The binder covers a surface made mostly of loops on 2-C-methyl-D-erythritol 2,4-cyclodiphosphate synthase, an enzyme of isoprenoid precursor synthesis, here from Atribacterota. The binder is a nanobody of 120 residues. Every structure and outcome below comes from computation, not measurement.

Target sequence: MDKILNGIRVGLGYDIHPFVEGKKLVLGGVTIPYHLGLSGHSDGDVICHALMDSLLGAASLPDIGHWFPDQDERFLGAYSLLLLEEITQKIRGDGWDIVNFDCTLIAEFPQITPFSLEMKQNLSRATGVSIQSIGLKATTNERLGSLGKGEGIACLSVCLILRNS

Starting nanobody: QVQLVESGGGLVQPGGSLRLSCAASGFTLSKFVSSWVRQAPGEGFEWVSSITRDGKILDGDSAKGRFTTSRDDAKNTLYLQMSNLQPEDTGVYYCATDGYDDDGRPKQSWGQGTQVTVSS

The predicted pose of the binder on its target:
């Protein structure tokens, strides 16, 4: 029991981006049909970004800004699923298994339910985590604050990792 | 009862034109952001264009220079005038709306879609 608890880590990630015109909306690697996209250096995928930061935090590693700096033109327009795959490979290379993760999207619009299976499939492929161990859900901000005014989308992610060696 | 019904699809040759309609019933279309969305066979959804509550038109890459979105508030109907159609425009075209209902809750509605086929 004590050996298992010493090898268990929890990570938390949070990301938020404002809506902008002229960009595609990408969430969980899925292009969502919407008239606005999310700002950012990459494709603006807040689900992937929050998840990456949760994994990095669980492993006590620097955040995604350290690994994928904004000034590095190699990552301009990058697909966040590929960055997530790279972070996952780093986490596993450091001796961790990813047990599960859970993502909560905070948005007034659009609804993600029609796309949630495809998002989970993309996240499962990028992380190697079974779809059965992936939580993905959404809620509104009840019209409160900037999120409640529909000015952007946020995501919270939590993960559990387990030392494999 | 809230409904969105698309019509005007069909078979057209490359270079041809079609006008799609989306009739709304049970709510006032101009109180919502209204969009055209399409899905090609075996692909995901692609946003085509939108008209905001105040009448601003936003076009996706596929719409620029070829498609014109409009809304007739008196008829409670959204239109998509498509010109110079190509085989890659083939797919099901949906009308969708986003906004808040009378209770202030977020509401998104979709129509059933109308098939557009561009083939010789």
């Amino acid at each position: 029991m004590d050996k298992i608890l010493n090898g268990i880590r929890v990570g938390l990630g949070y990301d938020i981006h404002p809506f902008v015109e002229g960009k595609k909306l990408v969430l969980g690697g899925v292009t969502i049909p919407y008239h606005l996209g999310l700002s950012g250096h990459s494709d603006g995928d807040v689900i992937c970004h929050a998840l990456m930061d949760s994994l990095l935090g669980a492993a006590s590693l620097p955040d995604i800004g350290h690994w994928f700096p904004d000034q590095d033109e190699r990552f301009l327009g990058a697909y966040s699923l590929l960055l997530l795959e790279e972070i996952t490979q780093k986490i596993r290379g450091d001796g961790w298994d990813i047990v599960n993760f859970d993502c909560t999207l905070i948005a007034e619009f659009p609804q993600i339910t029609p796309f949630s299976l495809e998002m989970k499939q993309n996240l499962s492929r990028a992380t190697g985590v079974s779809i059965q161990s992936i939580g993905l859900k959404a809620t509104t901000n009840e019209r409160l604050g900037s999120l409640g005014k529909g000015e952007g989308i946020a995501c919270l992610s939590v993960c559990l990792i387990l030392r494999n060696s | 009862q809230v409904q969105l019904v698309e019509s005007g699809g069909g078979l057209v040759q490359p270079g041809g034109s079609l006008r799609l309609s989306c009739a709304a019933s049970g709510f006032t279309l101009s109180k919502f952001v209204s969009s055209w969305v399409r899905q090609a066979p075996g692909e995901g959804f692609e946003w085509v264009s939108s008209i905001t509550r105040d009448g601003k038109i936003l076009d996706g890459d596929s719409a620029k220079g070829r498609f014109t979105t409009s809304r007739d508030d008196a008829k409670n109907t959204l239109y998509l005038q498509m010109s110079n159609l190509q085989p890659e425009d083939t797919g099901v075209y949906y009308c969708a709306t986003d906004g808040y209902d009378d209770d202030g809750r977020p509401k998104q509605s979709w129509g059933q879609g109308t098939q557009v086929t561009v083939s010789s």

Numbering runs sequentially along each chain and follows no antibody scheme. In the starting model, the nanobody's framework residues Val37, Phe45 and Trp47 lie against target Pro33, while Val33 of CDR1 and Ser50 and Leu58 of CDR2 meet target His35. CDR3 reaches target Glu108, Phe109, Gln111 and Arg143. All mutations are in the nanobody, and each candidate is built on and compared with the incumbent, the best design so far.

The first candidate combines Tyr100Trp and Asp103Glu in CDR3 and is predicted to strengthen binding. Tyr100 hydrogen-bonds to target Glu108 and rests against Phe109 and Arg143. Tryptophan keeps these contacts, and its larger ring also lies against target Glu108 and Lys149. Position 103 has no lasting contact with either acid. The broader ring may help, but the two mutations are not separated. Both enter the incumbent.

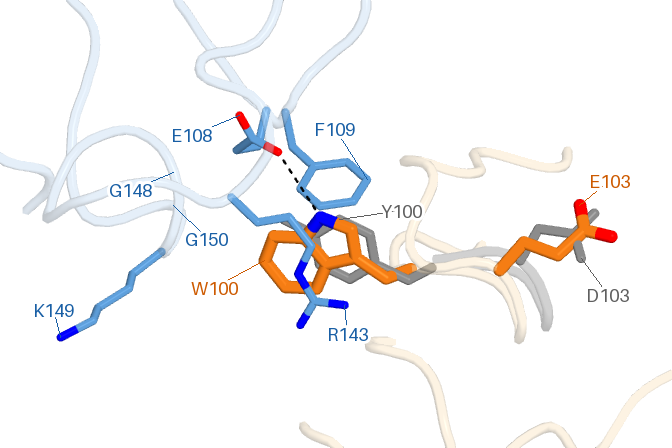
Tyr100Trp and Asp103Glu near target Glu108, Phe109, Arg143 and Lys149, with old side chains in gray, new ones in orange and target residues in blue. Dashes in these pictures mark polar contacts in a single prediction; the discussion ignores those that don't recur across predictions.

Asp98Leu with Gly99Ile, also in CDR3, is predicted to be strongly deleterious. Asp98 sits against target Phe109, which Gly99 only grazes, and the mutant cannot be placed reliably on the target. Hydrophobic side chains might seem suited to a phenylalanine, but a branched residue in place of glycine may restrict the loop's shape. The pair is dropped.

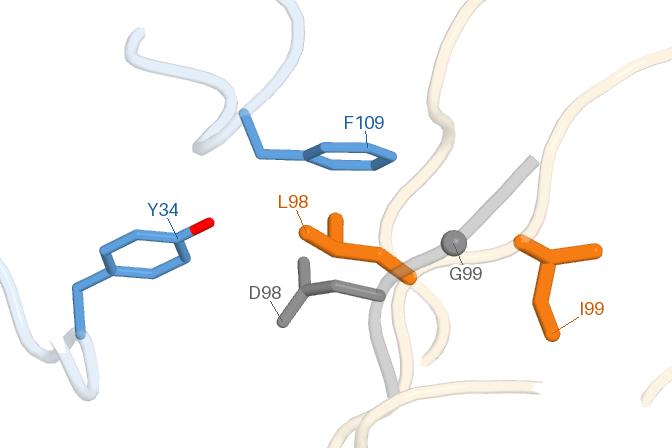
Asp98Leu and Gly99Ile, overlaid on the earlier pose, with target Tyr34 and Phe109.

With Lys56Arg in CDR2 and Pro106Arg in CDR3, the modelled interaction gets much weaker. In the incumbent, Lys56 forms a salt bridge with target Glu21 and Pro106 leans on target Phe109; the candidate has no dependable binding geometry. Arginine preserves the charge at 56, so losing the rigid, nonpolar proline is the more suspect change, though neither is tested alone.

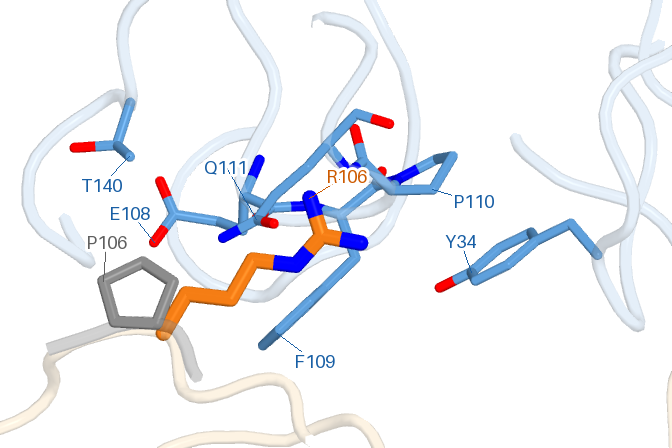
Pro106Arg, overlaid on the earlier pose, with target residues including Glu108, Phe109 and Pro110.

Ser50Leu, alone in CDR2, is predicted to be very harmful. The small serine lies directly against target His35, and with leucine the model finds no convincing complex. There is probably too little room beside the histidine for a larger side chain. Serine stays.

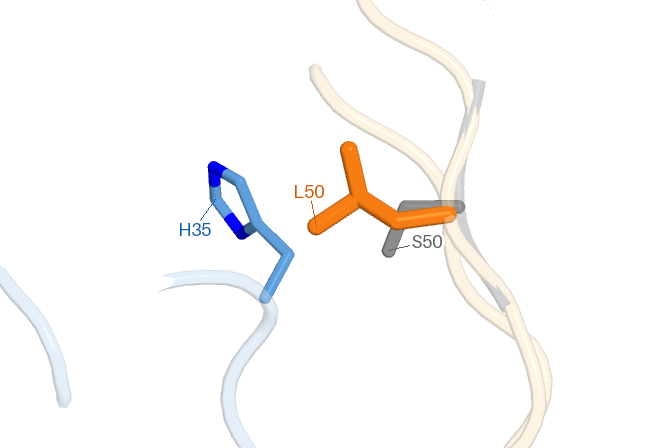
Ser50Leu, overlaid on the earlier pose, beside target His35.

The candidate carrying Val33Ala in CDR1 and Gln108His in CDR3 is far inferior by the score. Val33 is another partner of target His35, while the nanobody's Gln108 lightly brushes target Pro110 and Gln111. The mutant's placement is uncertain. Alanine may leave a gap beside His35, or the new ring at 108 may fit poorly.

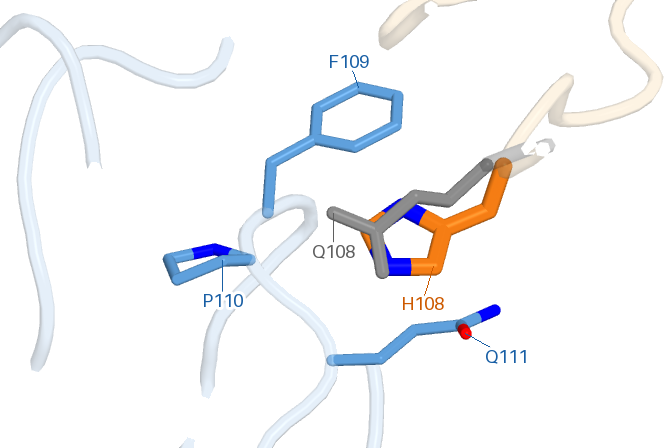
Gln108His, overlaid on the earlier pose, with target Phe109, Pro110 and Gln111.

Leu58Arg in CDR2 is predicted to weaken binding sharply. Leucine lies against both target Glu21 and His35. Arginine could in principle pair with the glutamate, but no reliable complex emerges. The site may need a compact nonpolar group, especially as the nanobody's Lys56 already supplies a positive charge.

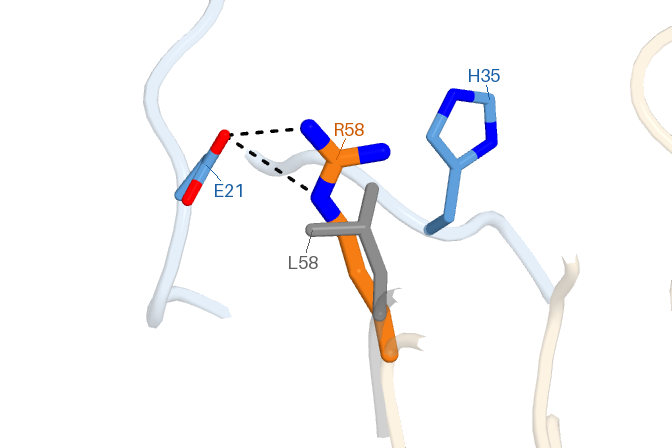
Leu58Arg next to target Glu21 and His35.

Pairing Leu58Tyr with Trp100Gly is predicted to be highly deleterious. The mutations replace the leucine against target Glu21 and His35 and remove the ring against target Glu108, Phe109, Arg143 and Lys149, leaving the nanobody without a well-defined position. Tyrosine may be too bulky, or glycine may loosen CDR3. The incumbent stands.

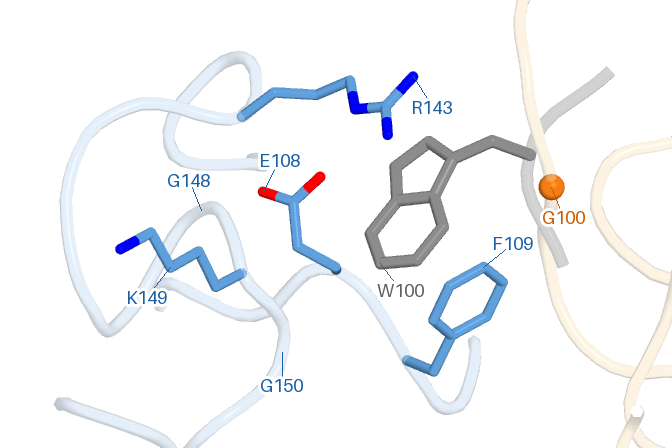
Trp100Gly, overlaid on the earlier pose, with target Glu108, Phe109, Arg143 and Lys149.

Lys107Gln in CDR3 is predicted to be beneficial. Both side chains only skim target Phe109, so the effect looks indirect. The neighbouring nanobody Gln108 gains a hydrogen bond to the backbone of target Gln111, while Trp100 loses its bond to target Glu108. Removing the charge may let the loop settle differently. Gln107 joins the incumbent.

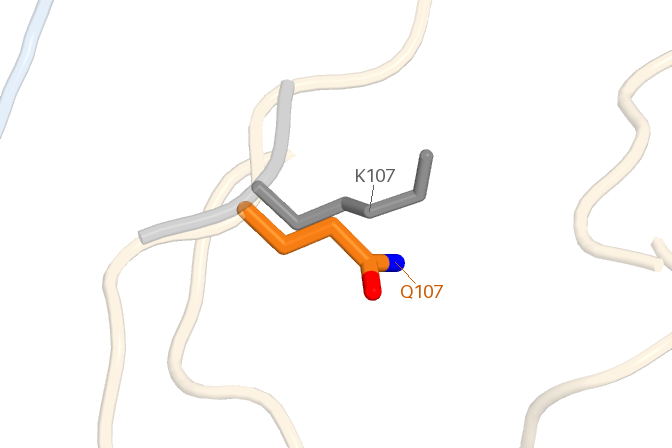
Lys107Gln, with no target residue near enough to be drawn.

Thr52Tyr in CDR2 together with Gln108Glu in CDR3 is predicted to be neutral. Threonine has no persistent contact, whereas tyrosine rests on target His35 and hydrogen-bonds to it. The nanobody's new Glu108 keeps the bond to the backbone of target Gln111 but loses contact with Pro110, and Trp100 regains its bond to target Glu108. The pair is not adopted.

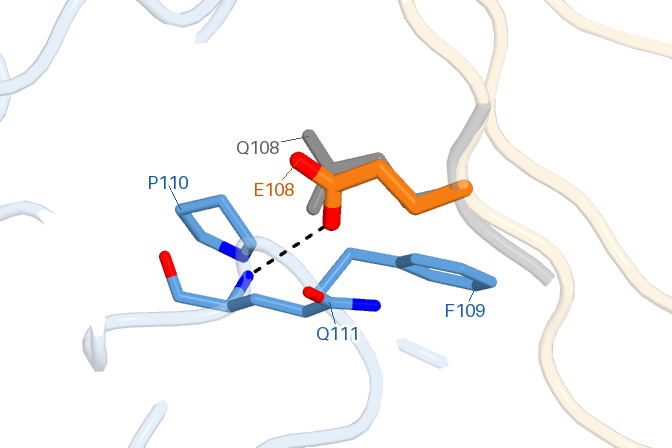
Gln108Glu with target Phe109, Pro110 and Gln111.

On its own, Thr52Tyr is predicted to be harmless but no help. The tyrosine again adds ring contact and a hydrogen bond with target His35, perhaps offset by the cost of shedding water and fixing the side chain. The result also suggests that Gln108Glu does little in the preceding candidate. Thr52 remains.

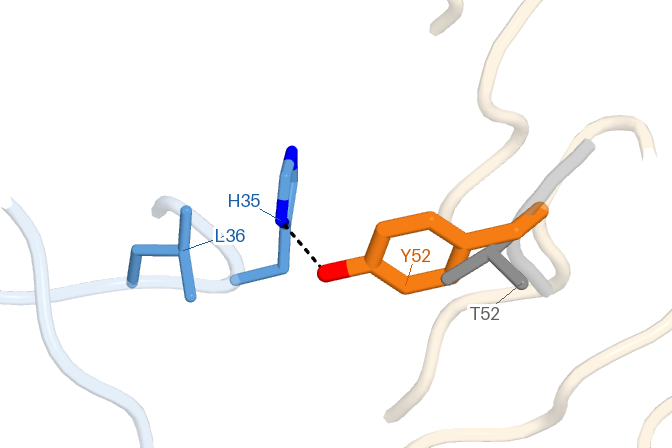
Thr52Tyr beside target His35 and Leu36.

When Val33Tyr and Ser50Tyr are introduced together, the modelled interaction becomes far weaker. Both original residues touch target His35, and the double mutant has no trustworthy placement. Two large rings probably overcrowd the histidine, in line with the Ser50Leu result.

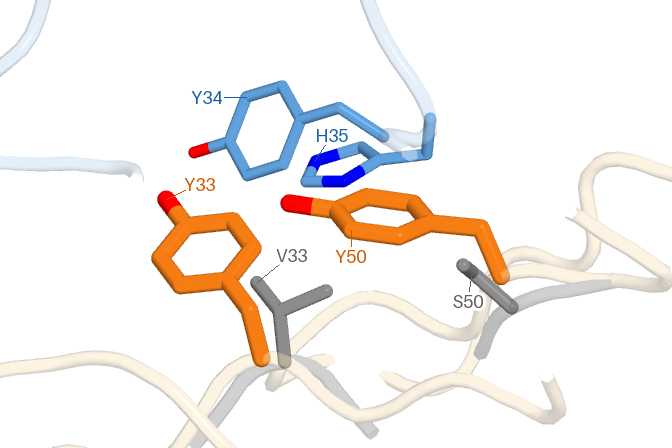
Val33Tyr and Ser50Tyr, overlaid on the earlier pose, with target Tyr34 and His35.

Phe32Tyr in CDR1 plus Asp98Tyr in CDR3 is markedly inferior by the score. Position 32 makes no stable contact before or after. Tyr98 keeps the aspartate's contact with target Phe109 and adds Tyr34, and Trp100 recovers its hydrogen bond to target Glu108. These contacts do not explain the drop, and the pair is set aside.

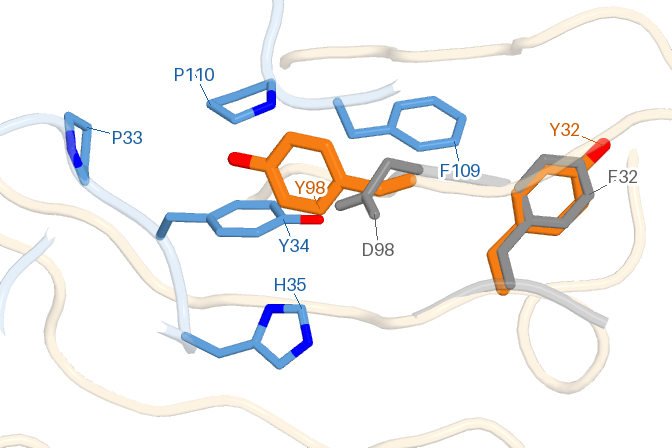
Phe32Tyr and Asp98Tyr with target Pro33, Tyr34, His35 and Phe109.

Combining Asp98Tyr with Gln108Glu is predicted to be helpful. Tyr98 again reaches both target Tyr34 and Phe109, plausibly a better match for those rings than a charged aspartate. The nanobody's Glu108 retains the glutamine's contacts with target Pro110 and Gln111, including the backbone hydrogen bond, and adds Phe109. Trp100 bonds to target Glu108 once more. Neither mutation is tested alone, so the gain belongs to the pair, and both enter the incumbent. By inference, Phe32Tyr is the likelier problem in the preceding candidate, perhaps through an effect within the nanobody.

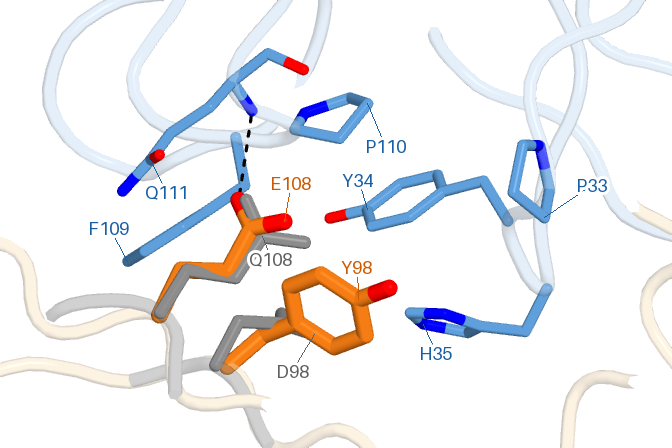
Asp98Tyr and Gln108Glu with target Tyr34, Phe109, Pro110 and Gln111.

Trp100Glu leaves predicted binding about unchanged. The tryptophan's hydrogen bond and its contacts with target Glu108, Phe109 and Lys149 disappear, and glutamate makes only a glancing contact with Arg143. Attraction to the nearby positive charges may compensate, or the ring may contribute less than its footprint suggests. The incumbent keeps Trp100.

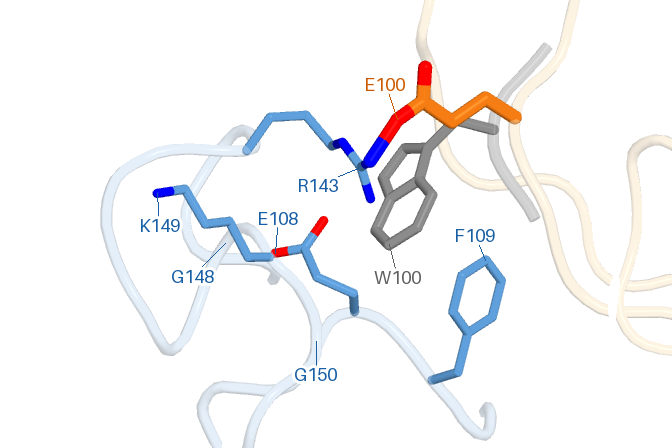
Trp100Glu with target Glu108, Phe109, Arg143 and Lys149.

Gly99Arg in CDR3 is predicted to weaken binding greatly. Glycine grazes target Phe109, while arginine finds no consistent partner and the nanobody shifts on the target. Leu58 loses target Glu21, and Trp100 loses both its hydrogen bond to target Glu108 and its contact with Arg143. Together with the candidate containing Gly99Ile, this suggests that the loop needs glycine's small size or backbone freedom. The mutation is not kept.

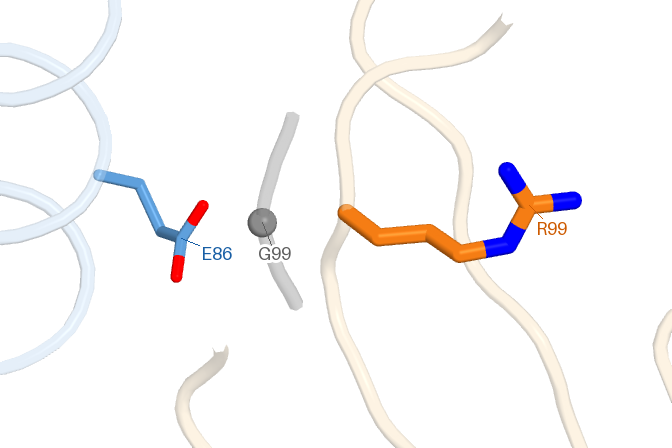
Gly99Arg, with the earlier binder overlaid on the new pose and target Glu86 drawn.

The best design overall carries Asp98Tyr, Tyr100Trp, Asp103Glu, Lys107Gln and Gln108Glu, all in CDR3. It is far superior to the starting nanobody by the score, and its interface is modelled with confidence.

Final nanobody: QVQLVESGGGLVQPGGSLRLSCAASGFTLSKFVSSWVRQAPGEGFEWVSSITRDGKILDGDSAKGRFTTSRDDAKNTLYLQMSNLQPEDTGVYYCATYGWDDEGRPQESWGQGTQVTVSS

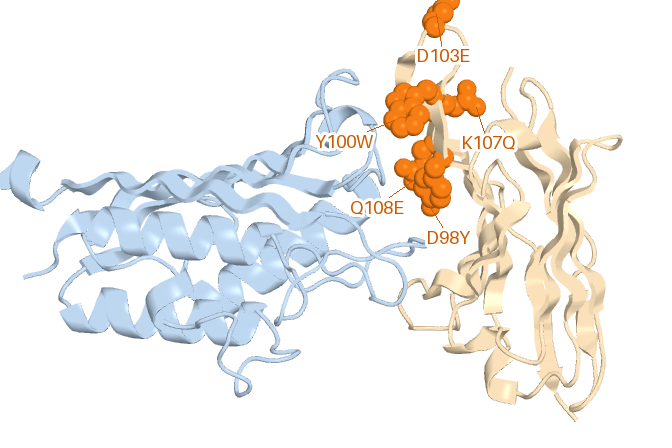
The whole final complex, with the target in pale blue, the nanobody in pale orange and side chains that differ from the start as orange spheres.

The predictions favor a binder that covers target Pro33, Tyr34 and His35 on one side and Phe109 on the other. Nonpolar framework residues Val37, Phe45, Trp47 and Trp110 lie against Pro33, with Phe45 also reaching target Phe115. Around His35, the preferred nanobody residues are Val33, a small Ser50 and a nonpolar Leu58, with Lys56 pairing with target Glu21. Added bulk at 50 and arginine at 58 are best avoided, and an extra histidine contact from position 52 brings no predicted gain.

In CDR3, the predictions favor an aromatic Tyr98 against target Tyr34 and Phe109, together with a glutamate at 108 that hydrogen-bonds to the backbone of target Gln111. They also favor uncharged glutamine over lysine at 107, and either tryptophan or glutamate serves at 100. Gly99 is best left alone, as are Pro106 and Phe32, although the evidence for those two comes only from paired mutations.